# Fitting an antibody Fv to a DUF6888 domain

This site asks a binder to cover a hydrophobic patch, formed by helix and strand side chains, while accommodating acidic and basic residues close by. Burying the patch can pay, but any charge buried along with it needs a partner. The target is a DUF6888 domain-containing protein from Nostocales, and the sequence may represent just one domain.

Target: MEPTPEQKTVMYRICQQLTKMYTPIYLVTTDTRTGDLIIIAGEEIEASISPEGKVSYESTEAEF

Starting Fv: VH: QVQLVQSGAEVKKPGASVKVSCKASGYTFTKYDMHWVRQAPGQGLEWMGETIAIFNITTYNEKFKGKATMTRDTSTSTAYMELSSLRSEDTAVYYCTIMPSKKLDNAYWGQGTLVTVSS VL: DIVMTQTPLSLSVTPGQPASISCRSSQSLSSDYRDEGLEWYLQKPGQSPKLLIYKVSNRASGVPDRFSGSGSGTGFTLKISRVEAEDVGVYYCFQSVHLQETFGGGTKLEIK

Modelled complex:
């Protein structure tokens, strides 16, 4: 399943920020059930990008 | 105690720009996403966009792309929203707000900033 | 874009009587993986909005238990079991599931 243009744009921006934060990216994949683009990074960052480009994420407060 | 304090009212002529500030206190500034909402006189609430705190990525309502620019200064815990090429229909109260999320079972709103655009 | 339709546009209620406000979305807000991002806000005259309900049915801190939310999918309801004078204002639903995130048009509550 190919990411949407919206997902590609948002993924690029997220990857730029993760690089600036020196945060390793462990997984980039599409959830074929939902079409969401999933990014797993750092110790506890899990981001999802919907086909329309909406970001949701989980991370620990300590990362700030 | 979380607080969002916005800059004061502005009166502008058509074609000008305005930059509204929203100073946050009572929490770690980058913990919660910041939203901007507008309310034209006598009208309802309209979502303008949000900045995803951890990534510093802004998602704009398509209606406001090219009109609004949302930025922040983490050293002063201040969010900004700039409106360009002002027209009379941009007259509204503008709110900054933190909305419920997985990390927050509450909401916090600024007091609002009236921007009046008149010729 | 997703449309959030509130009914009624206004209602006038005798103190102590119940009130019910409906919000309908043009797209389903349901997800097997996430809570429905449906909130209710009250804006009292001259004030900023205040959160009443989040995730369809959870009351925000300090909100009286006479307020309750329910619904799923495309239909959502805010109920006030016994309206009080301080409940006057405009009620908005808000969805954060789909872009663009969207408020309903508002429902004005007045006291008879």
């Amino acid at each position: 399943m190919e990411p949407t243009p919206e997902q590609k744009t948002v993924m690029y921006r997220i990857c730029q920020q993760l690089t600036k934060m020196y945060t390793p990216i462990y997984l980039v994949t599409t959830d074929t059930r939902t079409g969401d683009l999933i990014i797993i990074a750092g110790e506890e960052i899990e981001a999802s990008i919907s086909p329309e480009g909406k970001v949701s994420y989980e991370s620990t407060e300590a990362e700030f | 105690q979380v607080q969002l304090v916005q800059s004061g009212a502005e009166v502008k002529k058509p074609g000008a720009s305005v930059k509204v500030s929203c100073k946050a206190s009572g929490y770690t500034f980058t913990k919660y996403d910041m939203h901007w909402v507008r309310q034209a006189p006598g009208q309802g609430l309209e979502w303008m966009g949000e900045t995803i705190a951890i990534f510093n990525i802004t998602t704009y309502n398509e209606k406001f792309k090219g009109k609004a620019t949302m930025t922040r200064d983490t050293s002063t815990s201040t969010a900004y929203m700039e409106l360009s090429s002002l027209r009379s229909e941009d007259t509204a109260v503008y709110y900054c707000t933190i909305m419920p999320s997985k990390k927050l079972d509450n909401a916090y709103w600024g007091q609002g900033t009236l921007v009046t655009v008149s010729s | 874009d997703i449309v959030m339709t509130q009914t009624p546009l206004s209602l006038s209620v005798t103190p102590g009587q119940p009130a019910s406000i409906s919000c309908r979305s043009s797209q389903s807000l349901s997800s097997d993986y996430r809570d429905e991002g449906l909130e209710w806000y009250l804006q009292k005259p001259g004030q900023s909005p205040k959160l009443l309900i989040y995730k369809v049915s959870n009351r925000a801190s300090g909100v009286p238990d006479r307020f309750s939310g329910s619904g799923s999918g495309t239909g959502f309801t805010l109920k006030i079991s016994r309206v009080e004078a301080e409940d006057v204002g405009v009620y908005y639903c808000f969805q954060s599931v789909h872009l663009q995130e969207t408020f309903g048009g508002g429902t004005k509550l007045e006291i008879k």

All structures and binding effects here come from computation, not experiment. Numbering is sequential along each chain. Binder residues are marked HC (heavy chain) or LC (light chain), and unmarked residues belong to the target.

At the start, HC I52, HC I54, HC F55 and HC I57 of CDR-H2 cover the patch around target I14, L18, I45, V55 and Y57. HC E50 and LC E101 form salt bridges with target K54, while LC L99 lies along target E52, G53 and K54. Each variant is compared with the current lead, initially this Fv.

## HC I54R

HC I54R, in CDR-H2, is predicted to destabilize the complex. Arginine keeps the isoleucine's contacts with target I45 and Y57, adding a hydrogen bond to S59 and a salt bridge with E61. However, it gives up F64, and HC K102 loses its salt bridge with E58. The new polar contacts apparently do not repay these losses.

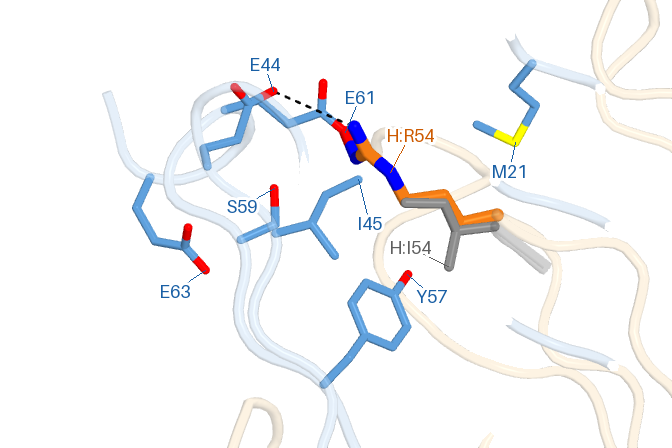
HC I54R near target I45, Y57, S59 and E61, with the old side chain gray, the new one orange and target residues blue. In every panel, a dashed line is a polar contact in that particular model; some don't hold up in repeat predictions, and the text doesn't count them.

## HC N56D

The modelled interface improves with HC N56D, which becomes the current lead. This CDR-H2 asparagine only grazes target Q17, and the aspartate similarly grazes R13, whose positive charge may suit it. The clearer changes are remote: LC D32 gains a salt bridge with target R33, and LC Y33 moves from R33 to hydrogen-bond with D31, although LC S96 loses a backbone hydrogen bond to K54. The benefit may therefore be indirect.

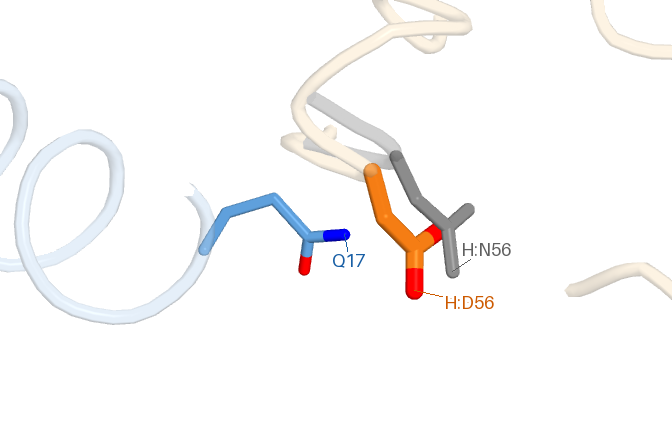
HC N56D beside target Q17.

## HC I52L

Predicted binding is reduced by HC I52L. Isoleucine in this CDR-H2 position touches both target V55 and Y57, whereas leucine reaches only V55. HC F55 also loses V55, and the newly gained LC bonds to target R33 and D31 disappear. Since the isomers are similarly hydrophobic, the position of the branch probably matters.

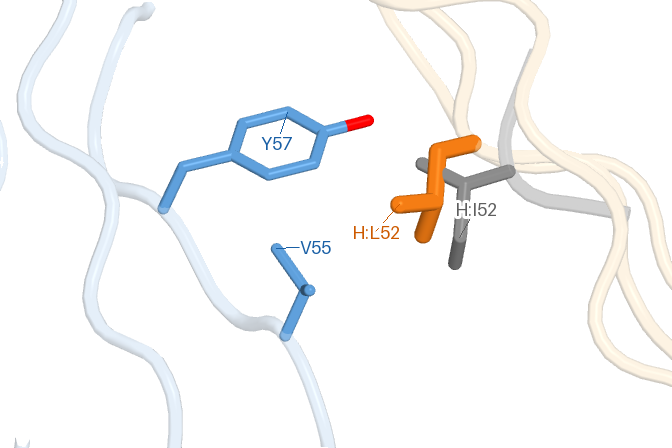
HC I52L with target V55 and Y57.

## LC H98Y

The CDR-L3 variant LC H98Y is expected to be a weaker binder. Histidine barely reaches target E52, and tyrosine makes only glancing contact with E52 and K54. Meanwhile, LC D32 and LC Y33 lose their bonds to target R33 and D31. The larger ring gains little locally and may disturb neighboring CDR-L1.

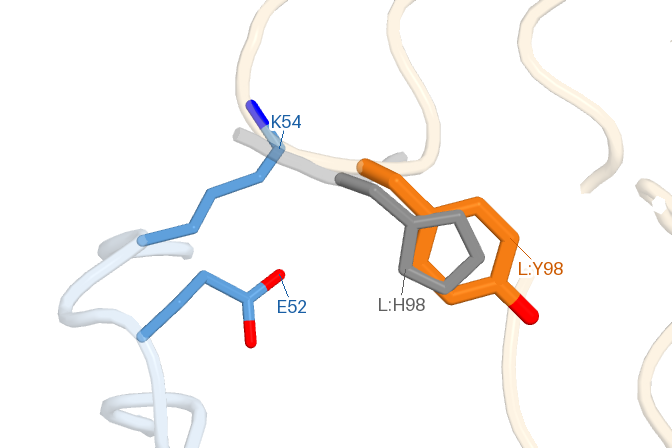
LC H98Y near target E52 and K54.

## LC S96T

With LC S96T, predicted binding is essentially unchanged, and the lead keeps serine. Both residues only brush target K54 from CDR-L3, so the extra methyl group seems to find little to bury or obstruct.

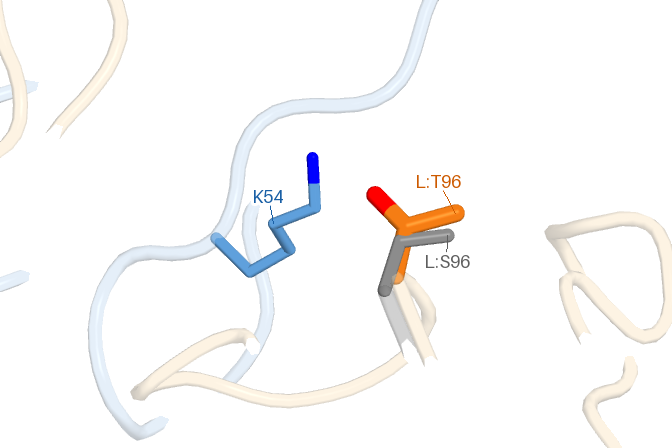
LC S96T beside target K54.

## HC E50Q, HC F55Y and LC D32Y

The modelled interface deteriorates sharply when HC E50Q, HC F55Y and LC D32Y are combined. Removing the two carboxylates eliminates salt bridges with target K54 and R33, though LC Y32 still rests against R33. HC Y55 brings a hydroxyl into the hydrophobic patch and loses the phenylalanine's contacts with I45 and A47. Each change could be costly, but their shares cannot be separated.

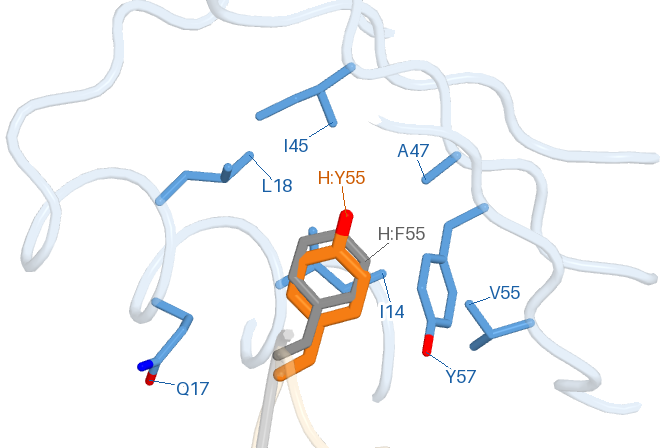
HC F55Y among target I14, L18, I45, A47, V55 and Y57.

## HC K31L

HC K31L, in CDR-H1, is predicted to destabilize the complex. Lysine lies at the fringe of target Y57 and E61. Leucine contacts A62 and makes a backbone hydrogen bond to Y57, while HC Y27 and HC Y32 reach F64. Against this, HC F55 loses Y57, and the LC bonds to R33 and D31 break. Gains at one edge may come at the expense of the other.

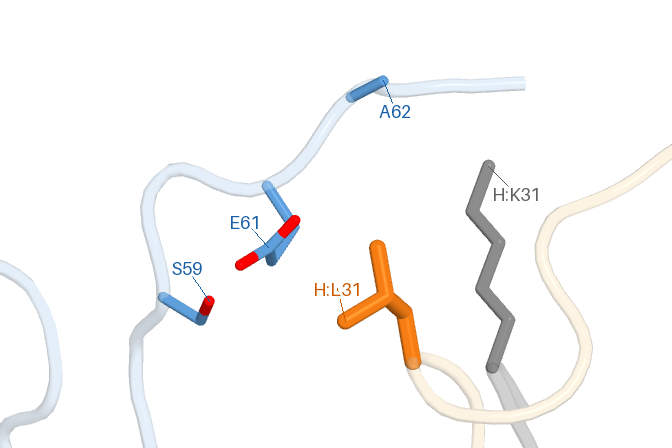
HC K31L near target S59, E61 and A62.

## LC Y33L

LC Y33L reduces predicted binding. The CDR-L1 tyrosine hydrogen-bonds to target D31 and lies against T34, D36, I38 and S48, a mixed surface suited to a ring with a polar tip. Leucine holds no persistent target contact, and LC R34 loses S56. In this lead, a shorter aliphatic side chain seems unable to take over the tyrosine's role.

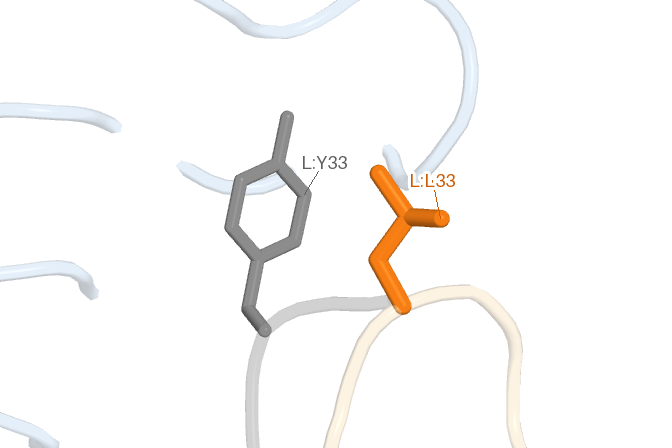
LC Y33L with the old binder overlaid on the new pose, where no target residue is near enough to draw.

## HC I54Y, HC F55L and LC R34K

Together, HC I54Y, HC F55L and LC R34K are expected to give a much weaker binder. HC Y54 adds contacts with target M21 and I45, but HC L55 loses I45, A47 and V55. LC K34 preserves the salt bridge with D36 while losing S56. Hydrogen bonds from HC D33 to Y57 and LC Y33 to D31 also vanish, as does the salt bridge with R33. Poorer filling of the patch is a plausible cause, though this variant does not isolate it.

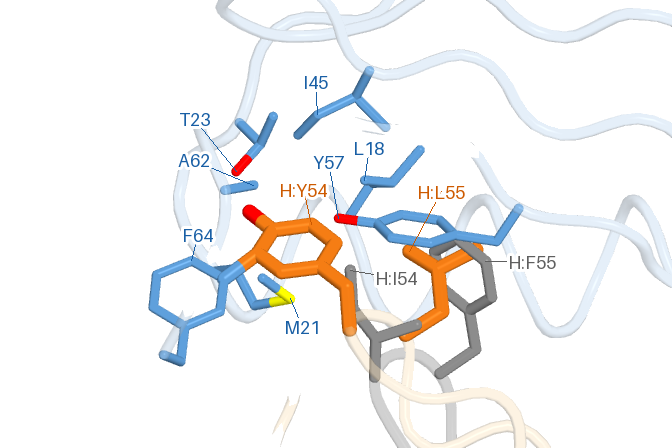
HC F55L and HC I54Y with target L18, M21, I45, Y57 and F64.

## LC R34G

The modelled interface deteriorates with LC R34G in CDR-L1. Arginine pairs with target D36 and touches S56, while glycine maintains neither contact. Neighboring LC Y33 also loses its packing against D31 and D36. Removing the whole side chain may loosen the loop, so the cost need not reflect charge alone.

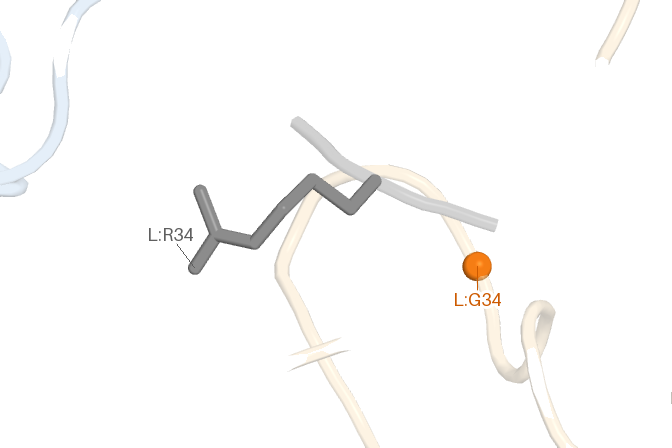
LC R34G with the old binder overlaid on the new pose and no target residue within drawing range.

## HC I54A, LC V97P and LC L99Y

The combination of HC I54A, LC V97P and LC L99Y is predicted to destabilize the complex severely. In the lead, HC I54 contacts target Y57 and F64, LC V97 skims E52 and K54, and LC L99 follows E52 through K54. The variant cannot be placed reliably, so its contacts are unknown. Lost hydrophobic bulk, a proline-constrained CDR-L3 and a larger ring are all possible causes.

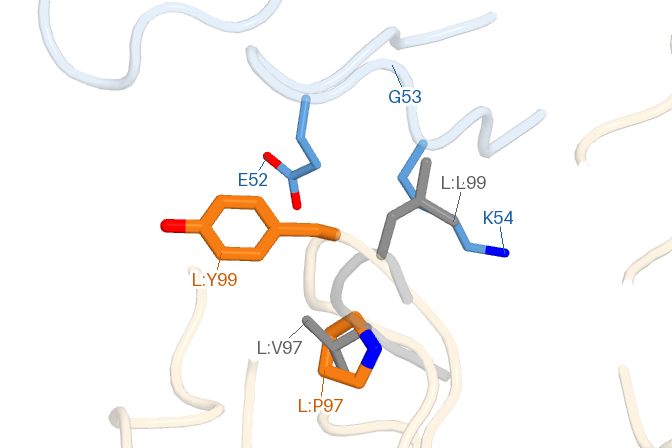
LC L99Y and LC V97P overlaid on the earlier design's pose, with target E52, G53 and K54.

## HC I54V, HC F55Y and LC L99N

Predicted binding falls steeply with HC I54V, HC F55Y and LC L99N. These mutations shrink one contact with the hydrophobic patch, add a hydroxyl to another, and put a short amide where leucine meets target E52, G53 and K54. No dependable binding arrangement emerges, and no single mutation can be blamed.

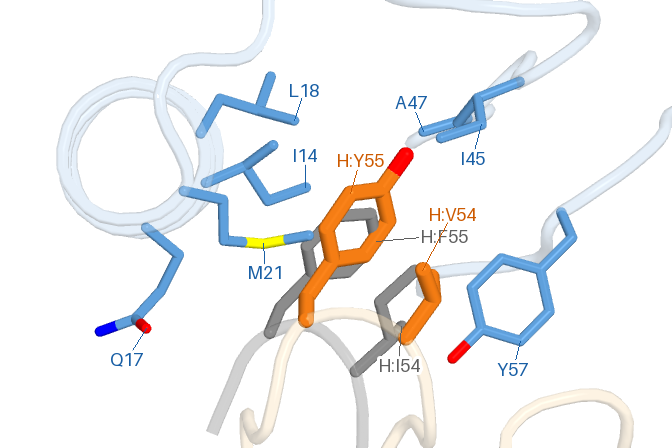
HC F55Y and HC I54V with target I14, L18, M21, I45, A47 and Y57.

## LC L99K

LC L99K is predicted to stabilize the complex and joins HC N56D in the current lead. Lysine preserves the leucine's packing along target E52, G53 and K54 and its backbone hydrogen bond to E52, then adds a side-chain hydrogen bond to the E52 backbone. LC R34 and LC S96 also gain contacts with K54. A long hydrocarbon stem ending in a donor appears well matched to this turn.

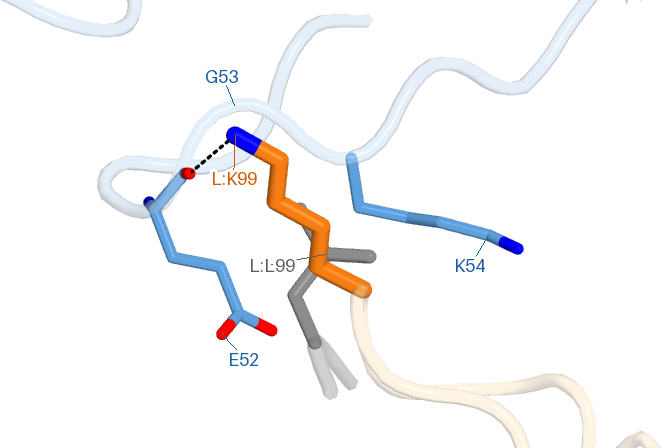
LC L99K against target E52, G53 and K54.

## LC Y33F

LC Y33F is expected to be a far weaker binder. Without the hydroxyl, the hydrogen bond to target D31 is gone, and the ring leaves D36, I38 and S48 for R33 and T34. The Fv shifts, costing HC E50 its salt bridge with K54 and LC K99 its added hydrogen bond. In this lead, the hydroxyl may hold the ring in a position compatible with the rest of the interface.

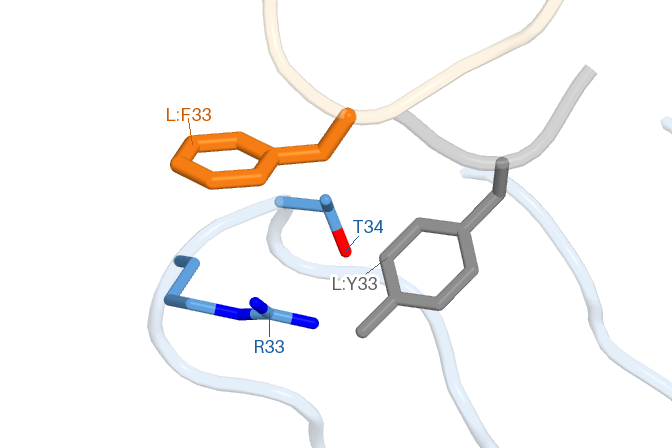
LC Y33F with the old binder overlaid on the new pose, beside target R33 and T34.

## HC I54L, HC K103M and LC R34N

Predicted binding is improved by HC I54L, HC K103M and LC R34N, and all three enter the current lead. HC L54 retains target M21, Y57 and F64 and adds I45. In CDR-H3, methionine packs along Y57, E58 and S59, where lysine made only marginal contact. LC N34 trades the D36 salt bridge and K54 contact for S56, and HC F55 loses V55. Better nonpolar packing may outweigh these losses, but the credit belongs to the set.

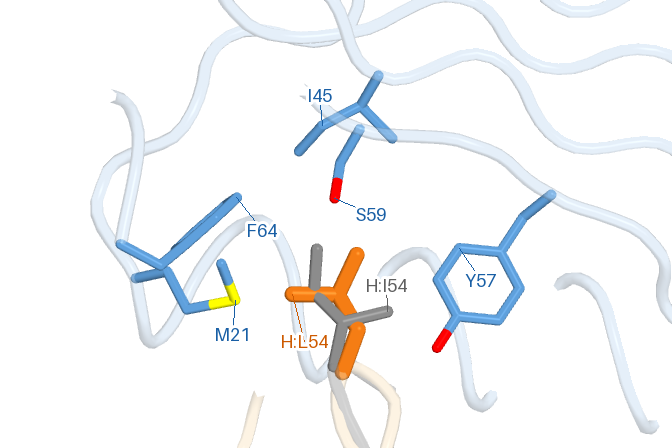
HC I54L among target M21, I45, Y57, S59 and F64.

## LC Y33T

LC Y33T leaves predicted binding about the same, and tyrosine stays in the lead. Threonine keeps none of the tyrosine's contacts with target D31, D36, I38, S48 or S56, and LC N34 loses S56 too. The contacts do not explain this tolerance. The newer lead may depend less on CDR-L1, or a small polar residue may be easier to leave exposed than leucine or phenylalanine.

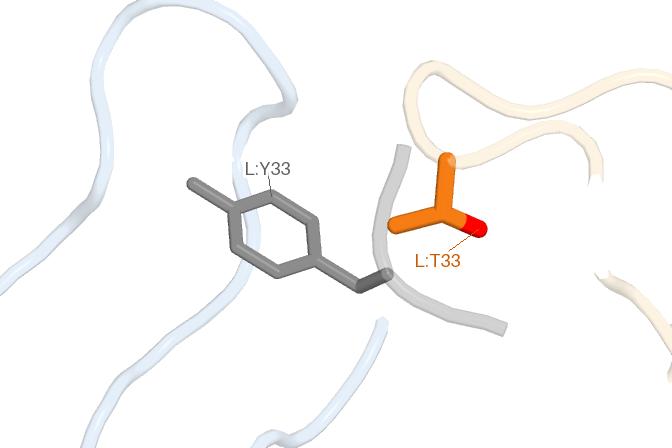
LC Y33T with the old binder overlaid on the new pose and no target residue close enough to show.

## HC F55L

HC F55L on its own is predicted to destabilize the complex greatly. Phenylalanine spans target I14, Q17, L18, A47 and Y57, bridging helix and strands. With leucine, the Fv has no reliable modelled placement. The broad ring probably fills space that leucine cannot, consistent with the earlier combination containing this mutation.

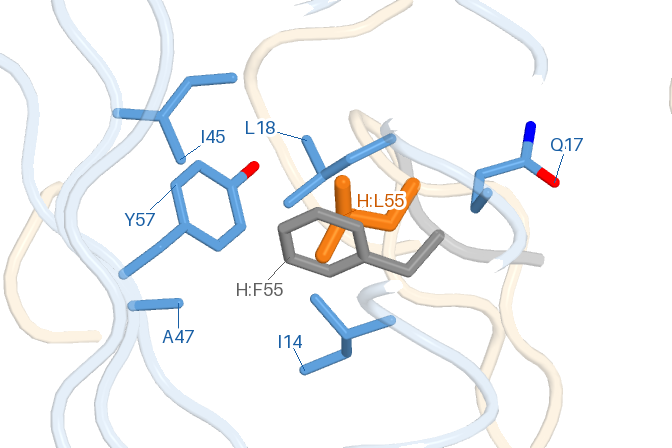
HC F55L with target I14, Q17, L18, I45, A47 and Y57.

## What this target wants

The best design overall carries HC I54L, HC N56D, HC K103M, LC R34N and LC L99K. It has a confidently modelled interface and is predicted to bind far better than the starting Fv.

Final Fv: VH: QVQLVQSGAEVKKPGASVKVSCKASGYTFTKYDMHWVRQAPGQGLEWMGETIALFDITTYNEKFKGKATMTRDTSTSTAYMELSSLRSEDTAVYYCTIMPSKMLDNAYWGQGTLVTVSS VL: DIVMTQTPLSLSVTPGQPASISCRSSQSLSSDYNDEGLEWYLQKPGQSPKLLIYKVSNRASGVPDRFSGSGSGTGFTLKISRVEAEDVGVYYCFQSVHKQETFGGGTKLEIK

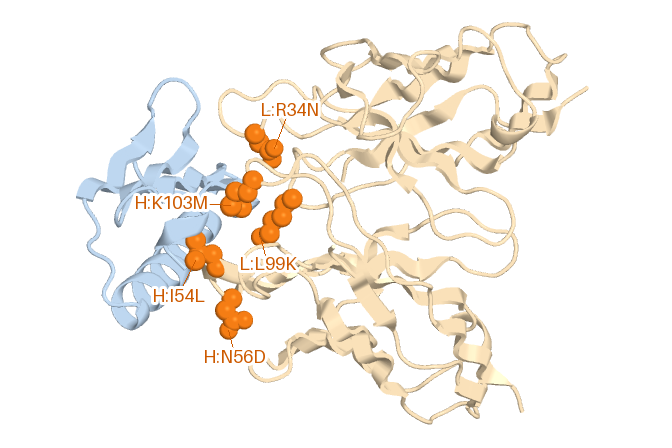
The whole final complex, with the target pale blue, the binder pale orange and side chains that differ from the start as orange spheres.

The predictions favor a closely fitted hydrophobic CDR-H2: HC F55 between helix and strands, HC I52 against target V55 and Y57, and an aliphatic residue such as HC L54 near M21, I45 and F64. HC M103 extends this packing, although its benefit is seen only in combination.

Around that core, they favor aspartate at HC 56, near target R13, and lysine at LC 99, donating a hydrogen bond to the E52 backbone. The best design also retains HC D33 bonded to Y57, HC E50 and LC E101 paired with K54, and LC D32 paired with R33. Tyrosine suits LC 33, though threonine is tolerated in the final background, and LC 34 need not be charged.

The predictions disfavor leucine at HC 52 or HC 55, arginine at HC 54, glycine at LC 34, and leucine or phenylalanine at LC 33. Tyrosine at HC 55 is suspect but never tested alone. Extra contacts at the rim, as with HC K31L and LC H98Y, are unlikely to help when established bonds elsewhere are lost.